# Mutations at the interface of a minibinder and a yippee-like protein

The target was a yippee-like protein from the Pentapetalae, a group of flowering plants. Its binding site comprised a β-strand, the loops at either end, and parts of the neighbouring strands and loops.

Target sequence: MASGDYPLYSCRNCRNPLAFYSDLISTSFKAKSGQAYMFSHVINVVLGKKEDRHMITGLYTIADIYCSNCGEELGWKYVMSYDIKQRYKEGNFIVEKLKILEEN

Starting minibinder, 79 residues: QPPPFQFQIDIDDPDEFIEQLRRMREQVRNFDERAREALRRQLRNMLRFLRRMPGNDSKAQRIEDAVDEFYDQFFGDAQ

Folding the sequences together gives this model.
Amino acid sequence: MASGDYPLYSCRNCRNPLAFYSDLISTSFKAKSGQAYMFSHVINVVLGKKEDRHMITGLYTIADIYCSNCGEELGWKYVMSYDIKQRYKEGNFIVEKLKILEEN
Amino acid sequence: QPPPFQFQIDIDDPDEFIEQLRRMREQVRNFDERAREALRRQLRNMLRFLRRMPGNDSKAQRIEDAVDEFYDQFFGDAQ
């Protein structure tokens, strides 16, 4: 393939580019829909209102994230963790696997 | 291939995105036709999404207004 391509994940609904492969931290997260990926950075998203949400691993401040092109709900950003054991999640983005495509 | 446009819009902190638009305003006259059309489509779709978001507050309205003003300035209906 062309050497100038930027491997990335795109929105499954509209193909809007959402994250680069190089920003993928982990594939071992879960959302209600199933497997989710953690990224250190995402692009072309709208972060919604911050809210506190109780999750299985504790209380967090999160912002849901949406595709900036089609509005599809993609996952969330961990804004703050109230448990110091979970602080490594802060600043990172969860994107549901079923919401994205791999582009090569 | 060039990287895609890279917007990240935080409804709770509109200033960073508004500043990104301000910088882009200075550069858009130098875009070729393909880049201008790609930006037009992305902003139009973004406006559609922003207008549908429930519970708009003053911060979200600032983002919508900024995109709307930018769009009208550079991509509004031309005769």

All structures and outcomes were obtained by computation, and none was measured experimentally.

In the starting model, the backbone of binder Phe7, Ile9 and Ile11 paired with that of target Asn44, Val45 and Leu47. Binder Asp10, Asp12 and Asp57 formed salt bridges with the target's Lys49–Lys50 loop. From the binder's second helix, Asn45 hydrogen-bonded to target Asn69, and Phe49 lay against target Val46, Tyr66 and Gly71. Each trial mutated the running best, initially this design.

## The second helix and the residues around target Val46

In trial 1, predicted affinity after Asp12→Ser and Phe49→Ala stood far below that of the running best. The variant could not be placed reliably on the target, so its contacts were unknown. Serine lacked the charge that had engaged target Lys49 and Lys50, and alanine offered little surface in place of the aromatic ring. Either loss may have mattered.

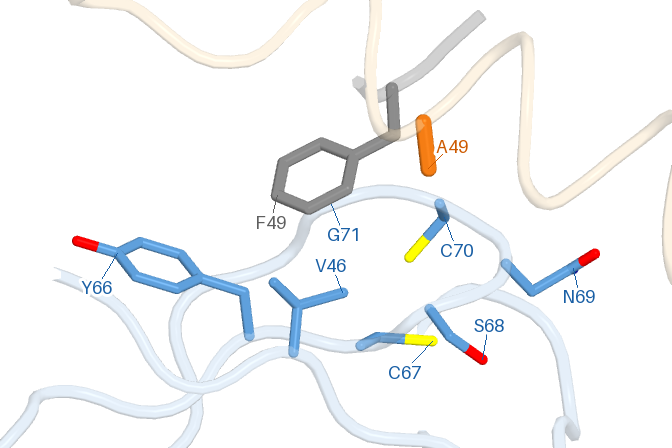
Binder Phe49→Ala beside target Val46, Tyr66 and Gly71, with the old side chain in gray, the new one in orange and target residues in blue. In every panel, a dashed line is a polar contact in that particular model; some don't hold up in repeat predictions, and the text doesn't count them.

In trial 2, modelled binding by the Ile9→Phe and Phe49→Arg variant trailed that of the running best by a wide margin. Again no dependable bound structure emerged. Both original residues had touched target Val46, so a bulkier ring on the strand or a charge on the helix may have fitted this nonpolar patch poorly.

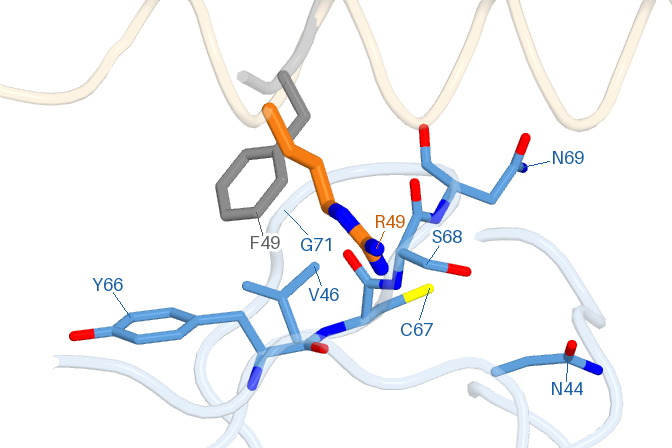
Binder Phe49→Arg, with the variant laid onto the earlier design's pose, near target Val46, Tyr66 and Gly71.

Under Phe49→Val and Tyr71→Leu in trial 3, binding was predicted to be better, and this variant became the running best. Binder Val49 rested on target Cys70 and Gly71, giving up Val46 and Tyr66. Binder Leu50 and Met53 now reached target Val46, although Ile11 left it, and binder Met46 gained a backbone hydrogen bond to target Ser68. The smaller side chain may have let the helix settle closer. Binder position 71, in the third helix, made no lasting contact before or after, but an indirect contribution could not be excluded.

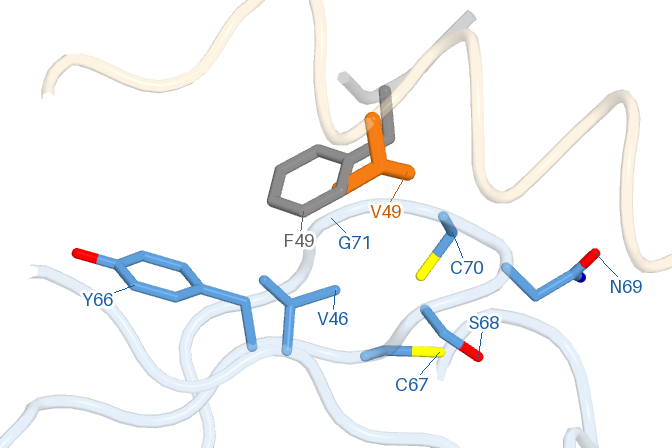
Binder Phe49→Val with target Val46, Tyr66, Cys70 and Gly71.

In the Ile11→Leu and Met53→Leu variant of trial 4, computed recognition of the target was better, and both mutations were carried forward. Binder Leu11 kept its predecessor's contacts, reached target Val46 and added a hydrogen bond from its backbone to target Lys49. Leu53 covered target Val46 and Tyr66 as methionine had. Binder Arg52 gained a hydrogen bond to the backbone of target Cys70, while the bond from binder Met46 disappeared. Leucine's different branching plausibly fitted position 11 better, though the two effects were not separated.

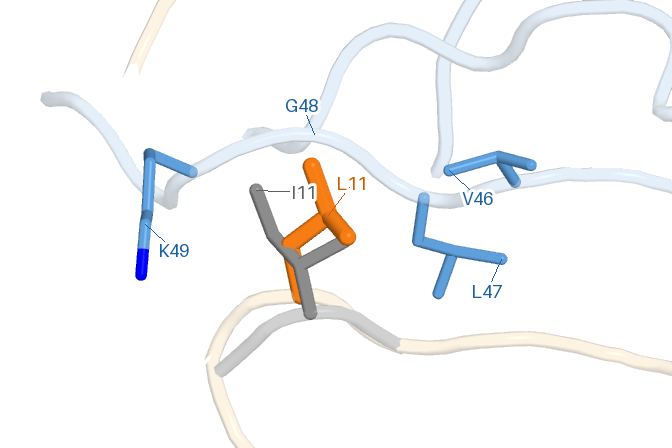
Binder Ile11→Leu alongside target Val46, Leu47, Gly48 and Lys49.

## The paired strand and the target's lysine loop

In trial 5, expected affinity after Phe7→Met and Asp12→Glu fell below that of the running best. Met7 preserved the backbone pairing. Glu12 lay against target Lys49 and Lys50 but formed no salt bridge, and binder Leu11 lost its hold on Lys49. Since the charge was unchanged, the extra length of glutamate may have disturbed the loop's geometry.

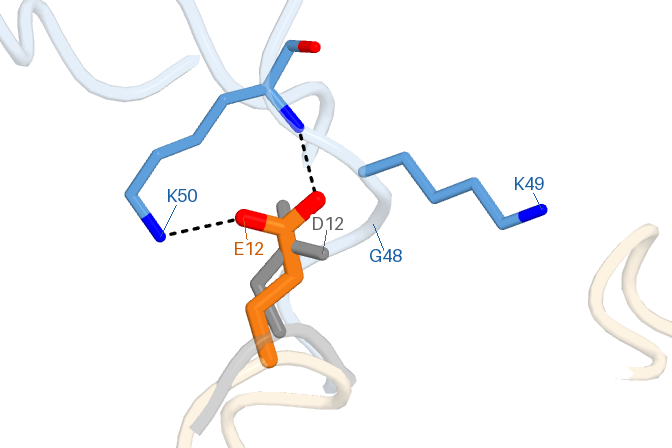
Binder Asp12→Glu beside target Gly48, Lys49 and Lys50.

In trial 6, predicted binding by the Ile9→Thr and Lys59→His variant lagged far behind that of the running best. Thr9 retained the strand pairing and still touched target Val46. His59 gave up a marginal contact with target Lys49, from which binder Leu11 also detached. Placing a hydroxyl beside a nonpolar side chain may have been costly, because a buried polar group must shed its water.

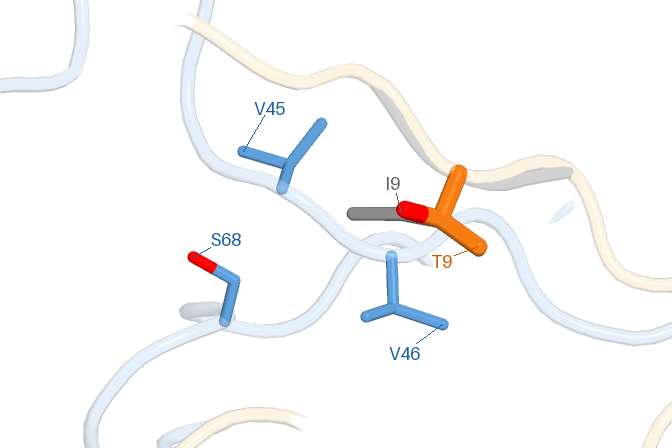
Binder Ile9→Thr near target Val45, Val46 and Ser68.

Under Leu11→Gln and Asp12→His in trial 7, modelled binding was far worse. Gln11 still touched target Val46 but lost Gly48, Lys49 and the backbone pairing with Leu47. His12 lay against target Leu47 and Lys50 without a salt bridge. Farther along, binder Phe7 unpaired from target Val45, suggesting that the strand had shifted. New contacts, including a salt bridge from binder Asp10 to target Lys77, evidently did not compensate.

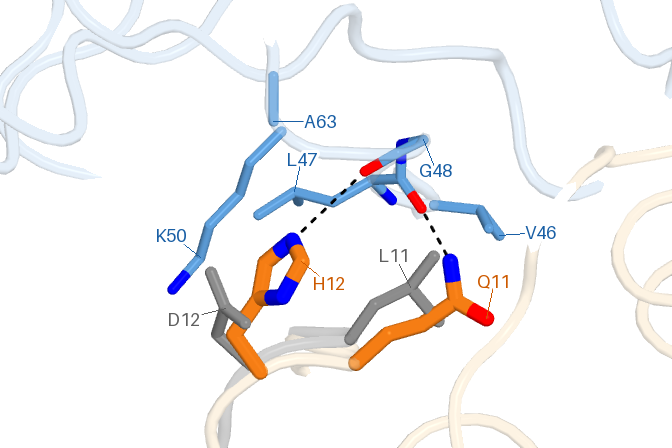
Binder Leu11→Gln and Asp12→His, with the old binder laid onto the new pose, near target Val46, Leu47, Gly48 and Lys50.

In the Asp10→Val and Leu53→Glu variant of trial 8, predicted recognition was much poorer. Val10 rested on target Leu47 as aspartate had. Glu53, however, no longer contacted target Val46 or Tyr66, and binder Leu11 came away from target Lys49. Putting a carboxylate over that hydrophobic patch seemed the likelier cause.

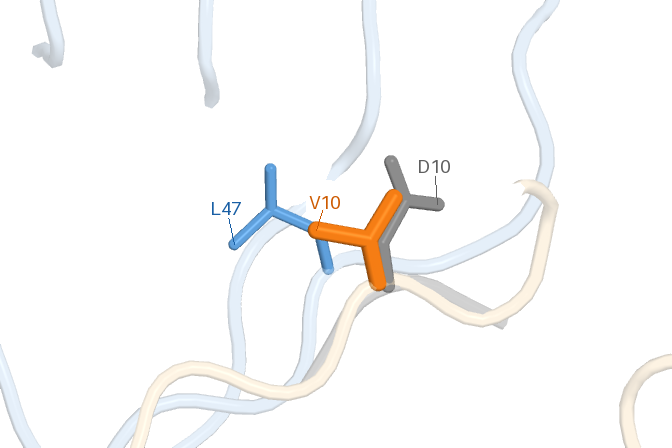
Binder Asp10→Val next to target Leu47.

In trial 9, computed affinity after Gln8→Met and Ile9→Val stood about level with that of the running best, which was retained. Met8 exchanged a hydrogen bond to the backbone of target Val42 for packing against that residue, and stayed on target Leu47 and Phe93. Val9 reproduced the contacts of isoleucine. Valine is close to threonine in shape, so its tolerance pointed to polarity as the problem in trial 6.

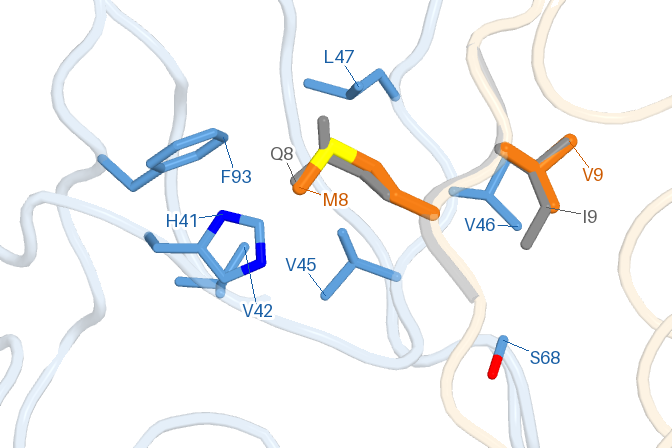
Binder Gln8→Met and Ile9→Val among target Val42, Val46, Leu47 and Phe93.

## The surface around target Asn44 and Ser68

In trial 10, modelled binding by the Phe7→Tyr and Gln42→Glu variant trailed that of the running best. Tyr7 leaned on target Asn44 but lost its backbone pairing with Val45. Binder Glu42 dropped a faint contact with target Asn44, and binder Pro3 left target Pro17. Frayed strand pairing offered one explanation, although the new charge could also have contributed.

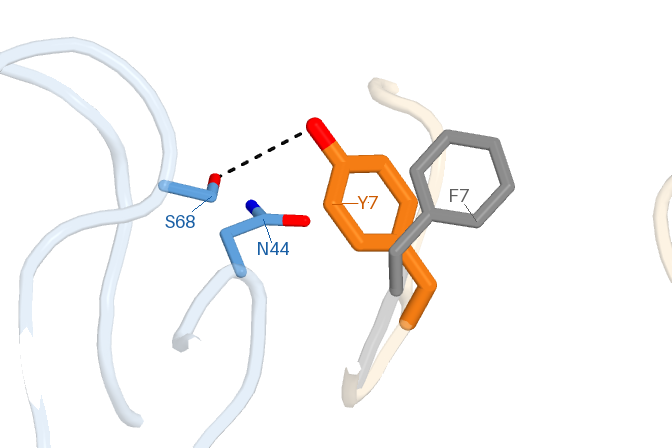
Binder Phe7→Tyr near target Asn44 and Ser68.

Under Ile9→Thr and Val49→Leu in trial 11, binding was expected to be far worse. Thr9 again kept the contacts of isoleucine. Binder Leu49 reached target Val46 but released Asn69 and Cys70, while binder Leu53 lost target Val46 and binder Arg52 lost its hydrogen bond. The longer side chain may have displaced the helix, but Thr9 had already accompanied a large decline and could have explained much of this one.

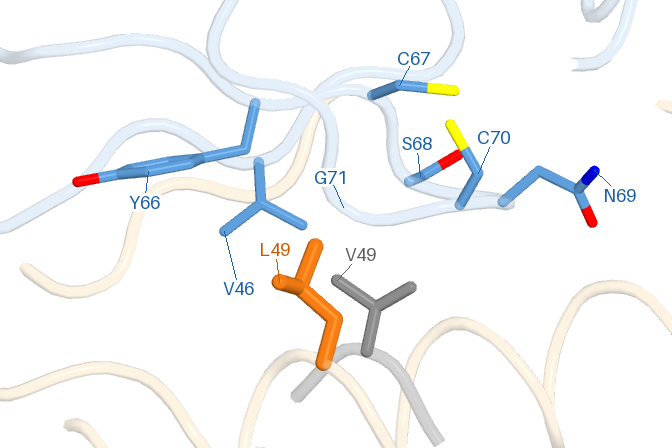
Binder Val49→Leu with target Val46 and the segment from Tyr66 to Gly71.

## The binder's amino-terminal region and the flanking contacts

In the Pro3→Ser and Phe5→Arg variant of trial 12, predicted recognition was essentially intact, and the running best stayed in place. Ser3 lost proline's contact with target Pro17, while Arg5, like phenylalanine, only grazed target Asn44. Binder Gln6 also left target Phe20, and binder Arg52 lost its bond to target Cys70. These peripheral contacts therefore appeared to contribute little.

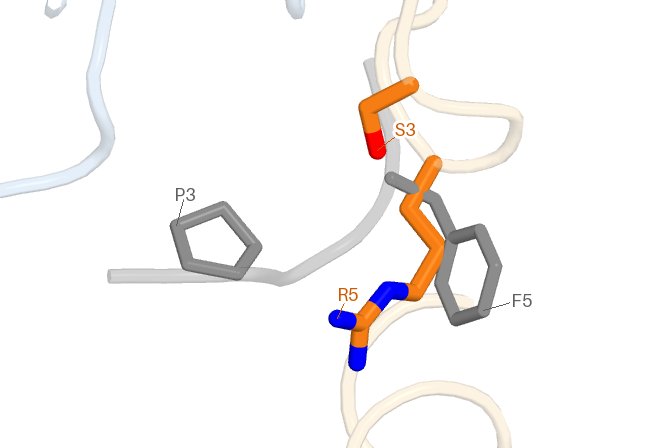
Binder Pro3→Ser and Phe5→Arg, with the old binder laid onto the new pose and no target residue close enough to draw.

In trial 13, modelled affinity after Ile9→Val and Asp15→Glu roughly matched that of the running best, and neither mutation was kept. Val9 again preserved the strand pairing and the contact with target Val46. Binder position 15, in the first helix, had no stable target contact with either acid. This supported the view that a branched, nonpolar residue sufficed at position 9.

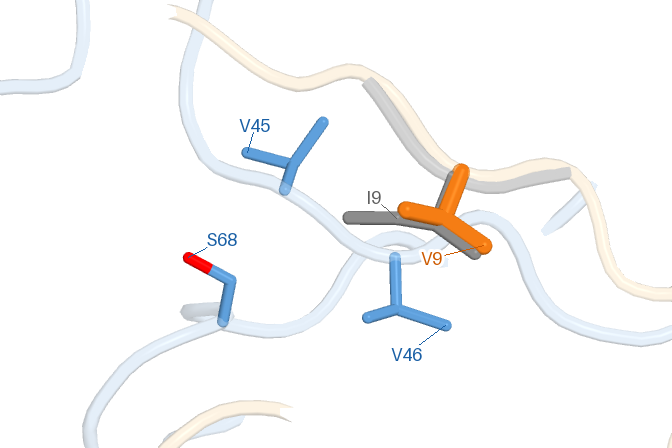
Binder Ile9→Val near target Val45, Val46 and Ser68.

In trial 14, computed binding by the Gln6→Thr and Phe7→Gln variant fell short of that of the running best. The shorter Thr6 touched target Ile43 but not Phe20. Gln7 kept the strand pairing yet lost an additional hydrogen bond from its backbone to target Asn44. These losses may have outweighed a new contact between binder Gln8 and target Val45.

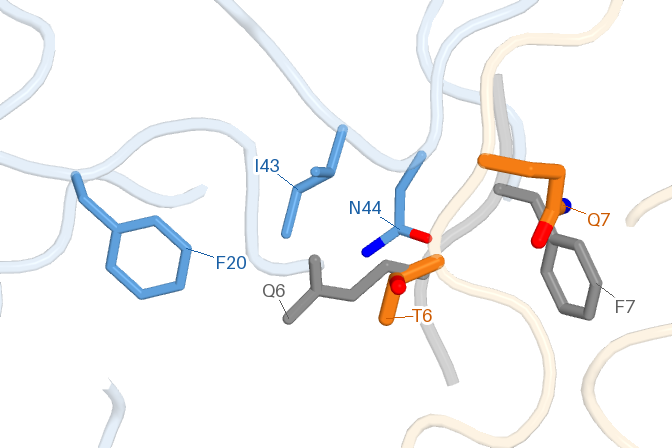
Binder Gln6→Thr and Phe7→Gln beside target Phe20, Ile43 and Asn44.

Under Asn45→Val and Val49→Ile in trial 15, predicted binding was far worse. The variant's placement was too uncertain to assign contacts. In the running best, binder Asn45 hydrogen-bonded to target Asn69, and binder Val49 fitted against the target loop from Ser68 to Gly71. A valine side chain could not supply that bond, and isoleucine may have crowded the loop.

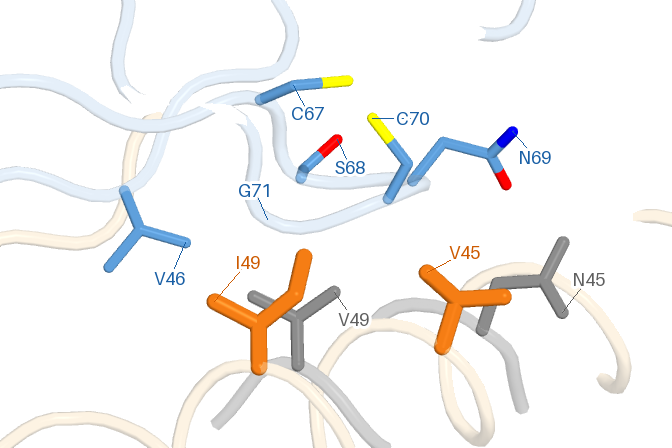
Binder Asn45→Val and Val49→Ile with target Val46, Ser68, Asn69, Cys70 and Gly71.

In the Phe5→Leu and Asp57→Glu variant of trial 16, modelled recognition was poorer. Leu5 remained at the fringe of target Asn44. Glu57 lost the salt bridge to target Lys49, which also lost its contacts with binder Leu11 and its packing against binder Asp12. Because position 5 had tolerated arginine, the longer acid was the more probable cause; Asp57 may have held the lysine in place for its other partners.

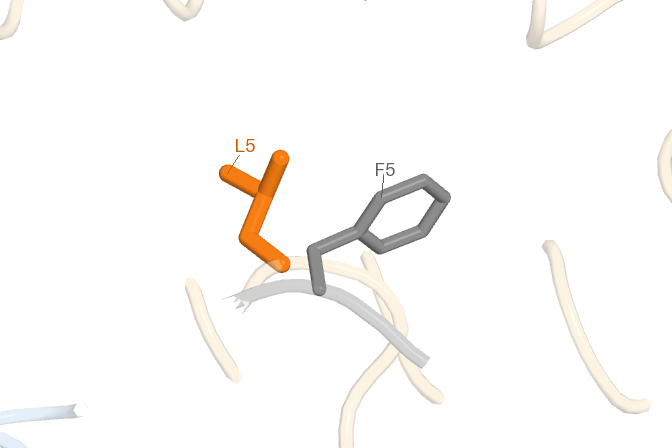
Binder Phe5→Leu, with no target residue near enough to be shown.

## The interface as a whole

The best design overall came from trial 4 and carried Ile11→Leu, Phe49→Val, Met53→Leu and Tyr71→Leu. It was predicted to bind far better than the starting design, and its interface was modelled with confidence.

Final sequence: QPPPFQFQIDLDDPDEFIEQLRRMREQVRNFDERAREALRRQLRNMLRVLRRLPGNDSKAQRIEDAVDEFLDQFFGDAQ

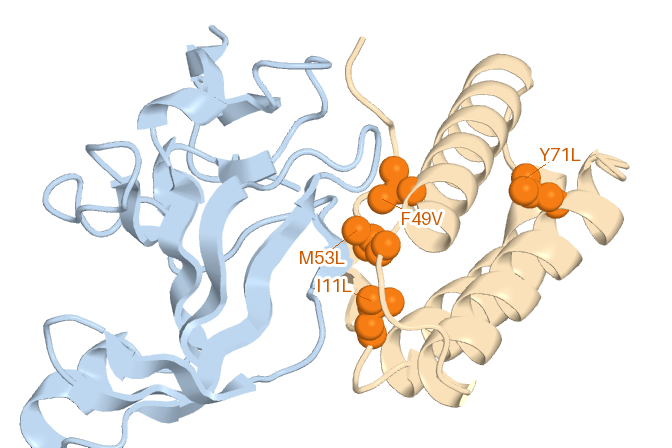
The whole final complex, with the target in pale blue, the binder in pale orange and the side chains that differ from the start as orange spheres.

Because mutations came in pairs, preferences at single positions remained inferences. The predictions favoured a binder whose residues 7 to 11 paired with the target backbone from Asn44 to Leu47, with phenylalanine retained at position 7. They favoured nonpolar side chains around target Val46: isoleucine or valine at binder position 9, and leucine at 11, 50 and 53. The target's Ser68–Gly71 loop was best matched by a compact valine at binder position 49 and a hydrogen-bonding asparagine at 45, and target Lys49 by aspartates at binder positions 12 and 57.

Binder positions 3, 5, 8 and 15 appeared more permissive. The predictions argued against polar or charged residues facing target Val46, larger side chains at binder positions 9 and 49, and lengthening or neutralising the aspartates around target Lys49.